Scientist: The target is a response regulator from a Cyclobacteriaceae bacterium.

Target sequence: MSKVLLVDDEEDICILLSQILAKEGFETTYVLNLEDARERLSTERYDSAFIDLNLPDGIGSQLIPLIKEKDSDTKVIVISAFDSGLAKASKEGADYLIKKPFSRSIVLSALNDLDLR

Starting minibinder sequence: MSFFEFDFKDPEERQNRYFEILRKSFMEDLFEKRREGKLSEEEGEKALDQFLDWMDSGDLEEFRRWLKKNGLFRVYRLLQ

Folding the sequences together gives this model.
């Protein structure tokens, strides 16, 4: 079962993403801040990660090098409400960009484009 | 619309704010009913699917009917 890490300080977004991904057969884990994400990544490998950039304790794109160091094949999907944040995340190694608000079909398209389903 | 108190210049930005407010109101109603034992875990998952289906379809009338039928009146009132 493919493992997905979700990082977003808005728990309702994590729950909605978990609902979408669980129906696609993914095992999801979510954390609400950068520190907790770092802790999860220190002990576990994921097949993909959905990361919000605006976290209470820092910029989520800081996780990209840590994720890629753990496994360079892990796909990083960055989600943001801001076009400028998405452009920066692309330059920092994000594999896919989603602008908020997202829908089920937008998330499924990302999975298809990344060959994760 | 009272929950759109900001004056947005960009129609896309206005629409994004609208969905954010609806999402938060929907999830608050859902969490409250789950906490009170008025919705089972399965019923909660079905509610999440209905919200997600609405976000894809844009079928406001179907979503409004579903919200009313299932007692999610806080978010239902926002859609009027």
């Amino acid at each position: 079962m493919s493992k997905v890490l979700l990082v977003d300080d808005e728990e309702d977004i994590c729950i909605l993403l978990s609902q979408i991904l669980a129906k696609e057969g993914f095992e999801t884990t979510y954390v609400l801040n950068l520190e907790d994400a770092r802790e999860r990544l220190s002990t576990e490998r994921y097949d993909s990660a959905f990361i919000d950039l605006n976290l209470p304790d820092g910029i989520g794109s800081q996780l990209i090098p840590l994720i890629k160091e753990k496994d360079s094949d892990t796909k990083v999907i960055v989600i943001s409400a801001f076009d400028s944040g998405l452009a920066k995340a692309s330059k920092e190694g994000a594999d896919y960009l989603i602008k908020k608000p997202f829908s089920r079909s937008i998330v499924l398209s990302a999975l298809n484009d990344l060959d994760l389903r | 619309m009272s929950f759109f108190e900001f004056d947005f210049k960009d129609p896309e930005e206005r629409q994004n704010r609208y969905f954010e407010i609806l999402r938060k109101s929907f999830m608050e109603d859902l969490f409250e009913k789950r906490r009170e034992g008025k919705l089972s875990e399965e019923e909660g998952e079905k509610a999440l699917d209905q919200f997600l289906d609405w976000m894809d379809s844009g079928d406001l009338e179907e979503f409004r009917r579903w919200l009313k039928k299932n007692g999610l009146f806080r978010v239902y009132r926002l859609l009027q």

Colleague: The structures and binding effects we discuss all come from computation, and none is measured.

Scientist: What happens with L to F at position 52, in the binder's second helix?

Colleague: It comes out far behind the starting design in the prediction. L52 nestles against the target's L16, Q19, I20 and R104, and F52 keeps these neighbours except Q19. Both side chains are hydrophobic, so the likely problem is shape: a broad, rigid ring may not settle where a branched leucine does.

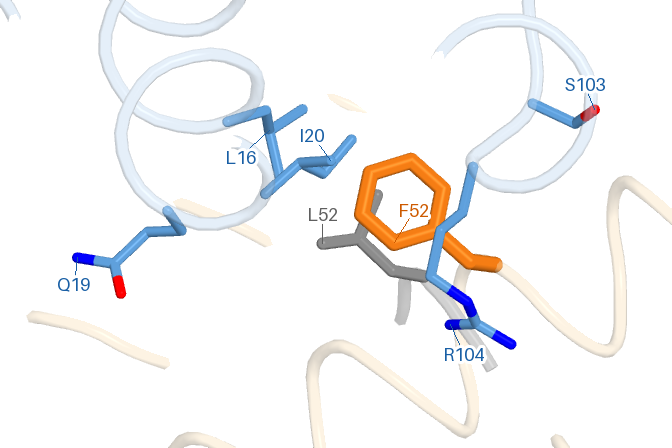
L to F at binder position 52 near L16, Q19, I20 and R104, with the old side chain gray, the new one orange and target residues blue. These views use one predicted model apiece and draw its polar contacts as dashes; only those that persist from model to model count as bonds in the text.

Scientist: And M to E at position 27, in the first helix?

Colleague: That variant is predicted to bind far worse. M27 rests against the target's D12, I15 and L16, whereas with E27 the binder cannot be placed reliably. A carboxylate would probably be costly to bury against two hydrophobic residues, and D12 would repel it.

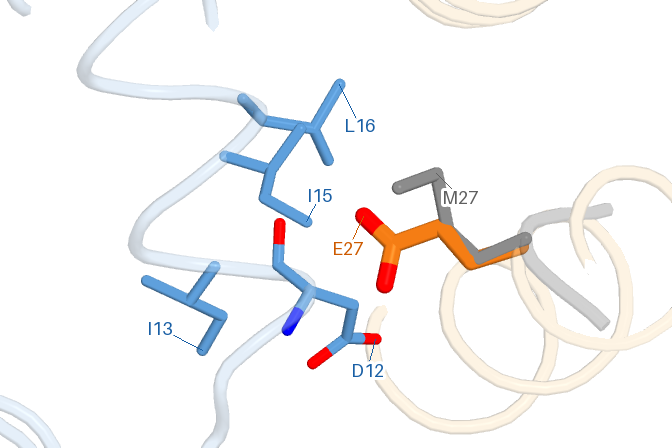
M to E at position 27, overlaid on the parent's pose, with target D12, I15 and L16.

Scientist: What about F to W at position 19 together with D to E at position 53?

Colleague: The prediction is about level with the parent, still the starting design. The binder's W19 leans on the target's P101 as F19 did, and proline pairs well with aromatic rings. E53 gives up the salt bridge from D53 to the target's R104, which suggests that bridge is dispensable, unless the substitutions offset each other.

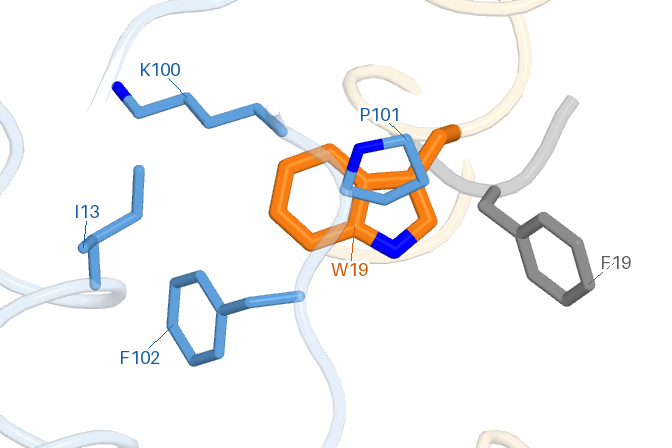
F to W at position 19, with target K100, P101 and F102.

Scientist: Suppose we combine F to D at position 19 and K to N at position 24.

Colleague: The pair falls far behind in the prediction, and the binding arrangement becomes uncertain. In the parent, F19 covers the target's P101 and K24 forms a salt bridge with its E10. The substitutions remove a hydrophobic surface and a positive charge near an acidic patch, and either could be responsible.

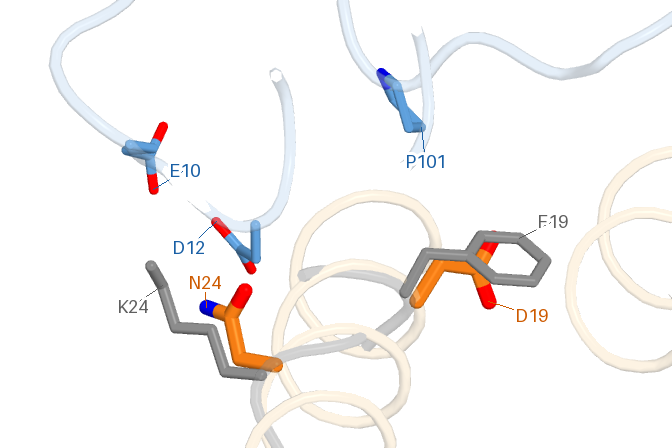
F to D at position 19 and K to N at position 24, overlaid on the parent's pose, with target E10, D12 and P101.

Scientist: How about M to Q at position 27 with L to M at position 52?

Colleague: Predicted binding is much worse, with no dependable model of the complex. Both original residues touch the target's L16. Glutamine brings a polar amide to that hydrophobic patch, while methionine trades leucine's branching for flexibility. Both could hurt, but their effects cannot be separated here.

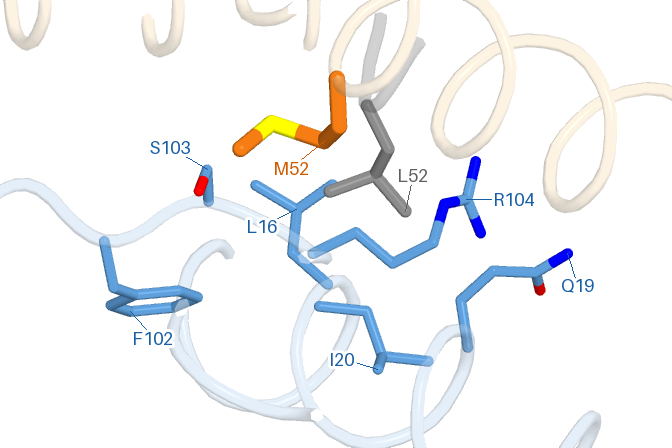
L to M at position 52, overlaid on the parent's pose, with target L16, Q19, I20 and R104.

Scientist: What do F to E at position 31 and D to W at position 56 do?

Colleague: They come out far behind in the prediction, leaving the binder's placement unresolved. F31 lies against the target's I15, and D56 hydrogen bonds to its S103 and S105. The variant plausibly mismatches both sites, putting charge beside a hydrophobic residue and a bulky ring among small polar ones.

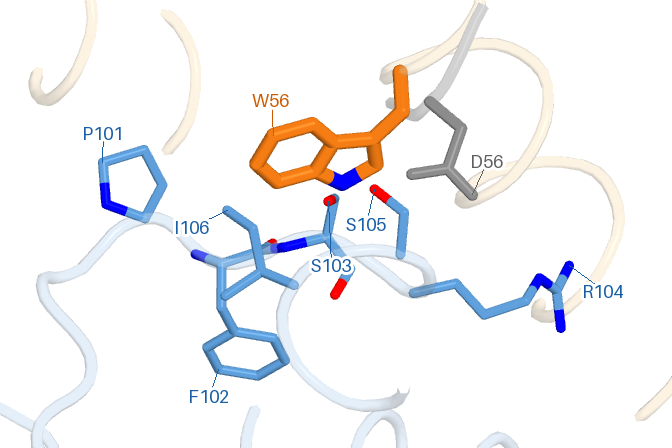
D to W at position 56, overlaid on the parent's pose, with target S103, R104 and S105.

Scientist: And M to F at position 27?

Colleague: This one is predicted to bind better, and it becomes the parent. F27 meets the same target residues as methionine, D12, I15 and L16, perhaps covering them more fully with its flat ring. The binder's K24 also gains a salt bridge to D12. On the second helix, D49 loses its salt bridge to the target's R104, and L52 no longer touches that arginine.

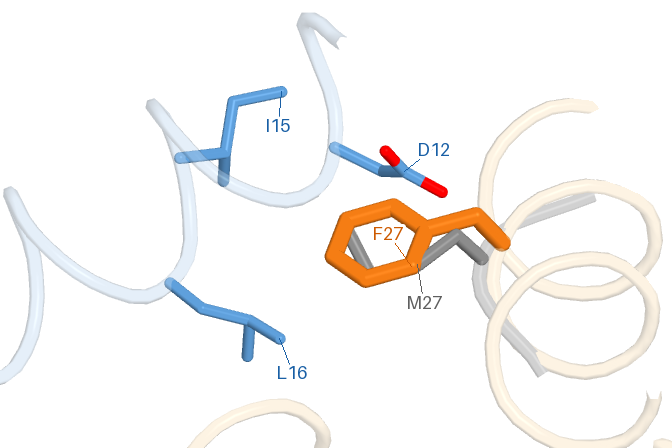
M to F at position 27, with target D12, I15 and L16.

Scientist: What if we then make F to H at position 27?

Colleague: It drops far behind the parent in the prediction, and no trustworthy binding arrangement emerges. Histidine is aromatic too, but smaller and more polar. I infer that the surface around the target's I15 and L16 needs a hydrophobic partner, and a ring alone is insufficient.

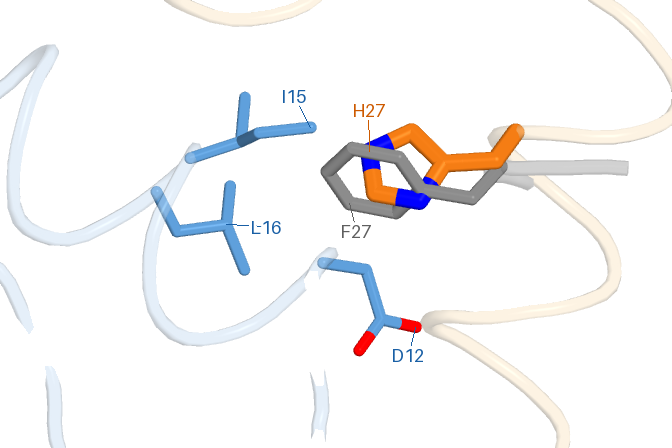
F to H at position 27, with target D12, I15 and L16.

Scientist: How does L to V at position 48 fare alongside D to S at position 56?

Colleague: Much worse, by the prediction. L48 reaches the target's I15 and Q19, but the shorter valine reaches only Q19. In this parent, D56 hydrogen bonds to the target's S103 and S105 and forms a salt bridge with R104, while serine merely grazes R104. The binder's D49 and L52 also lose contacts, with the R104 backbone and Q19 respectively. Either shortened side chain could be loosening the second helix's hold.

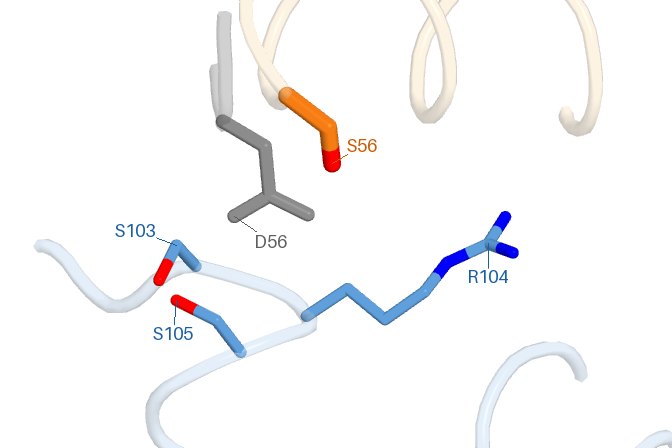
D to S at position 56, with target S103, R104 and S105.

Scientist: Consider E to Q at position 12 plus D to K at position 49.

Colleague: That combination is predicted to bind far worse. The binder's E12 has a salt bridge to the target's K99, though it also sits near the like-charged D83, and glutamine only brushes K99. D49 engages the target's Q19, K23 and R104 backbone, whereas K49 makes just glancing contact with Q19 and R104. A positive charge near K23 and R104 looks unfavorable, although both substitutions remove a salt bridge.

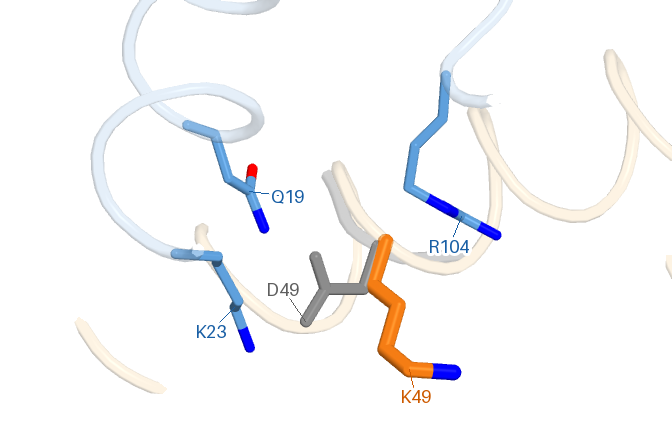
D to K at position 49, with target Q19, K23 and R104.

Scientist: What about E to S at position 45 and L to V at position 60?

Colleague: The variant comes out ahead in the prediction, so both substitutions enter the parent. S45 keeps the backbone hydrogen bond that E45 made to the target's Q19 and adds hydrogen bonding through its short side chain. D49, meanwhile, loses its bond to the R104 backbone. Position 60, in the third helix, has no lasting contact with the target before or after. Serine offers the more visible explanation, but valine could contribute through the binder's fold.

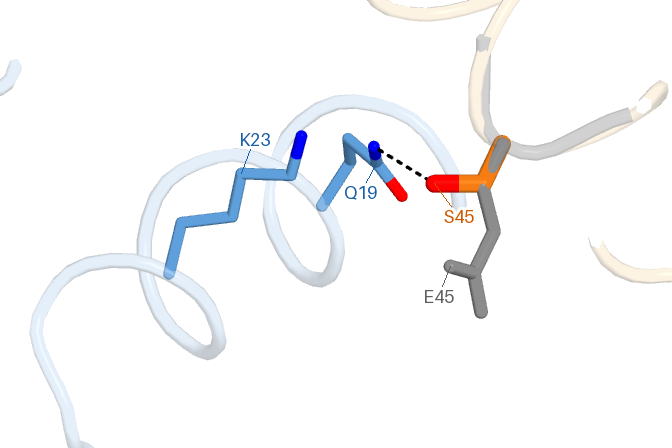
E to S at position 45, with target Q19 and K23.

Scientist: And F to R at position 6 with D to E at position 56?

Colleague: Predicted binding is essentially unchanged. Position 6 is in a binder loop, and neither residue there engages the target persistently. E56 preserves the hydrogen bonds to the target's S103 and S105, exchanging the salt bridge with R104 for a bond to that residue's backbone.

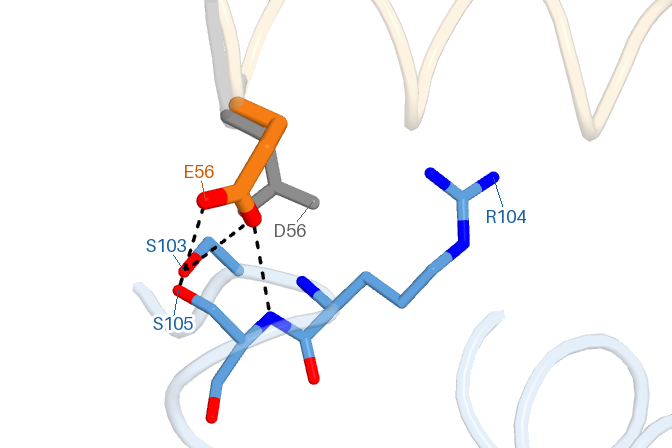
D to E at position 56, with target S103, R104 and S105.

Scientist: What does D to E at position 56 do alone?

Colleague: It roughly ties with the parent in the prediction, showing the same exchange of contacts. The target's serines seem to accept a carboxylate on either length of side chain. This also suggests that the arginine at binder position 6 has little effect.

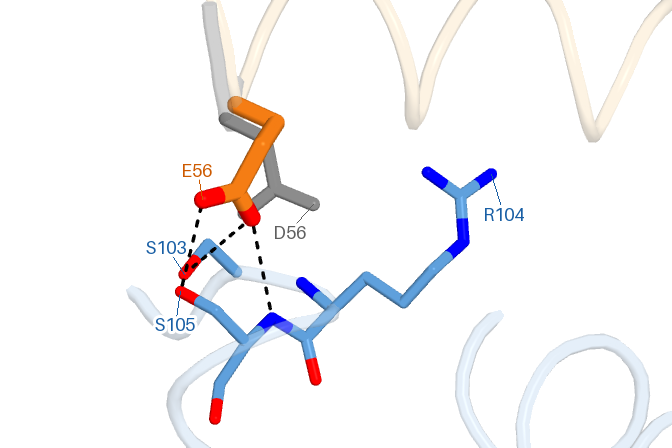
D to E at position 56 as a single substitution, with target S103, R104 and S105.

Scientist: And E to D at position 41 along with D to E at position 56?

Colleague: Again the prediction is about even. E56 bonds to the target as before, and position 41, in the second helix, has no stable partner across the interface with either acid. The parent keeps E41 and D56.

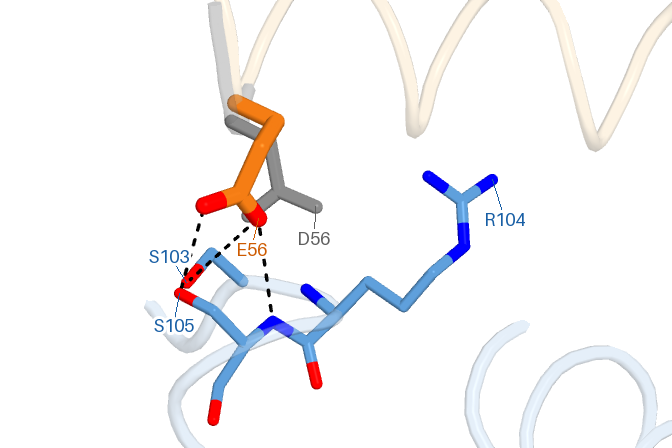
D to E at position 56 in the variant carrying D41, with target S103, R104 and S105.

Scientist: What happens with F to M at position 27 in this parent?

Colleague: It is predicted to bind worse. Methionine still touches the target's D12 and I15 but now misses L16, and the binder's K24 loses its salt bridge to D12. That bridge appears with phenylalanine and disappears without it, so the ring may help position the first helix as well as cover hydrophobic surface.

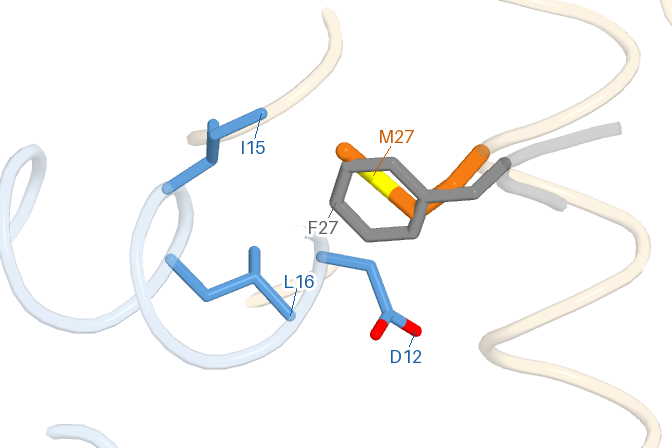
F to M at position 27, with target D12, I15 and L16.

Scientist: How about K to R at position 24 and D to A at position 49?

Colleague: Together they land far behind in the prediction. K24 forms salt bridges with the target's E10 and D12, but arginine keeps only E10. Alanine gives up the hydrogen bond to the target's Q19 and the salt bridge to K23, and S45 loses its side-chain bond to Q19. New bonds from A49 and D56 to the R104 backbone apparently do not compensate. Both variants lacking D49 do poorly, though each carries another substitution.

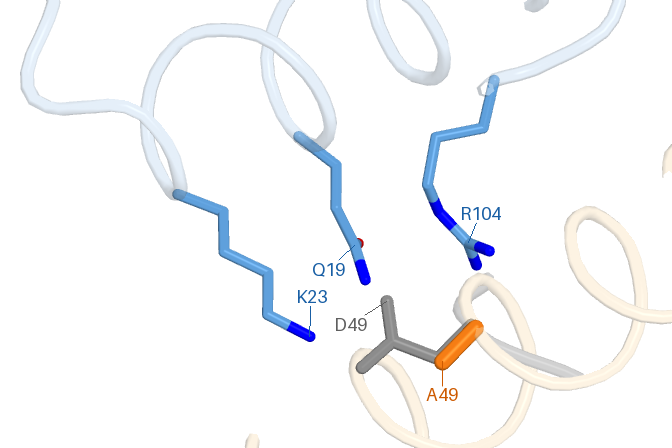
D to A at position 49, with target Q19, K23 and R104.

Scientist: And N to A at position 16, in the binder's first helix?

Colleague: The prediction shows no real difference. Alanine touches the target's P101 as asparagine does, so the amide seems unnecessary. The salt bridge from the binder's E12 to the target's K99 disappears as well, hinting that it contributes little.

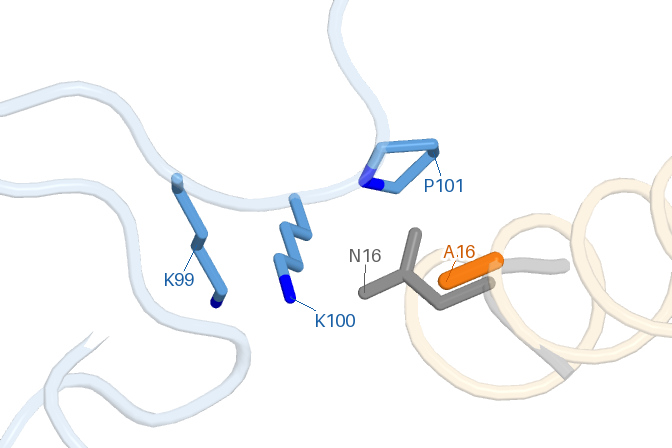
N to A at position 16, with target K99, K100 and P101.

Scientist: What about F to M at position 19 with D to L at position 53?

Colleague: It comes out about equal to the parent in the prediction. M19 still lies against the target's P101, so a nonaromatic hydrophobic residue appears adequate. L53 drops the salt bridge to the target's R104, and D56 loses its own, while the binder's K24 settles against the target's D12. Charge pairing with R104 again looks optional.

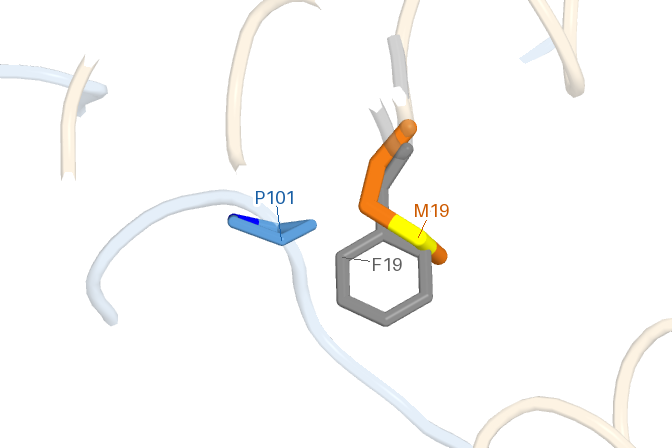
F to M at position 19, with target P101.

Scientist: And L to F at position 48?

Colleague: The variant is predicted to bind far worse. F48 adds the target's L16 to leucine's contacts with I15 and Q19, but the binder's F31 loses I15, and S45 no longer hydrogen bonds to Q19. The larger ring probably crowds its neighbours out of position, costing more than it adds.

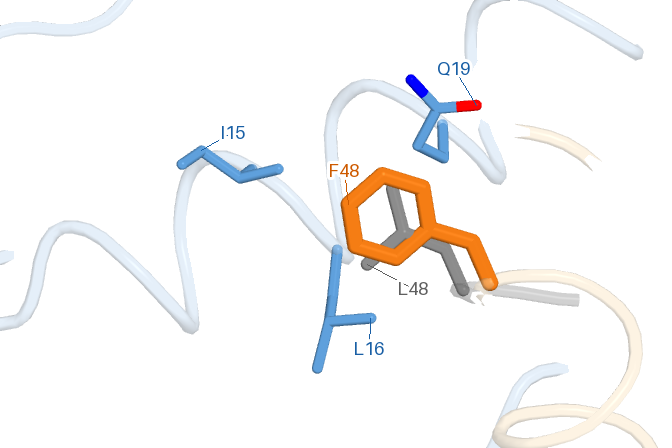
L to F at position 48, with target I15, L16 and Q19.

Scientist: Which design is best overall?

Colleague: The one carrying M to F at position 27, E to S at position 45 and L to V at position 60. It is predicted to bind far better than the starting design, with a confidently modelled interface.

Final sequence: MSFFEFDFKDPEERQNRYFEILRKSFFEDLFEKRREGKLSEEEGSKALDQFLDWMDSGDVEEFRRWLKKNGLFRVYRLLQ

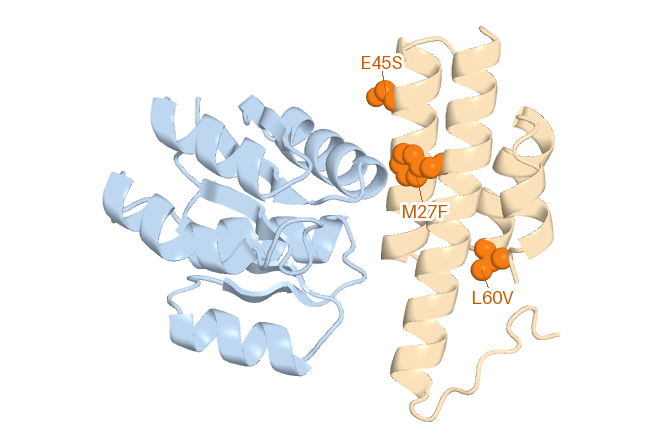
The final complex, with the target pale blue, the binder pale orange and side chains that differ from the start as orange spheres.

Scientist: So what does this target want from a binder?

Colleague: The predictions favor a closely fitted hydrophobic cover over the target's I15, L16 and I20, supplied by the binder's F27, F31, L48, F51 and L52. Phenylalanine beats methionine at position 27, where polar and charged residues are best avoided. At positions 48 and 52, leucine is preferred and phenylalanine fares badly. Binder position 19 appears to accept several hydrophobic side chains against the target's P101.

Around that core, the favored design matches polar partners. The binder's R23 and K24 face the target's acidic E10 and D12, S45 and D49 hydrogen bond to its Q19, and D49 pairs with its K23. Either acid at position 56 serves the target's S103 and S105. Variants that strip these charges fare poorly in the predictions, although always alongside another substitution, while salt bridges to the target's K99 and R104 look easier to spare.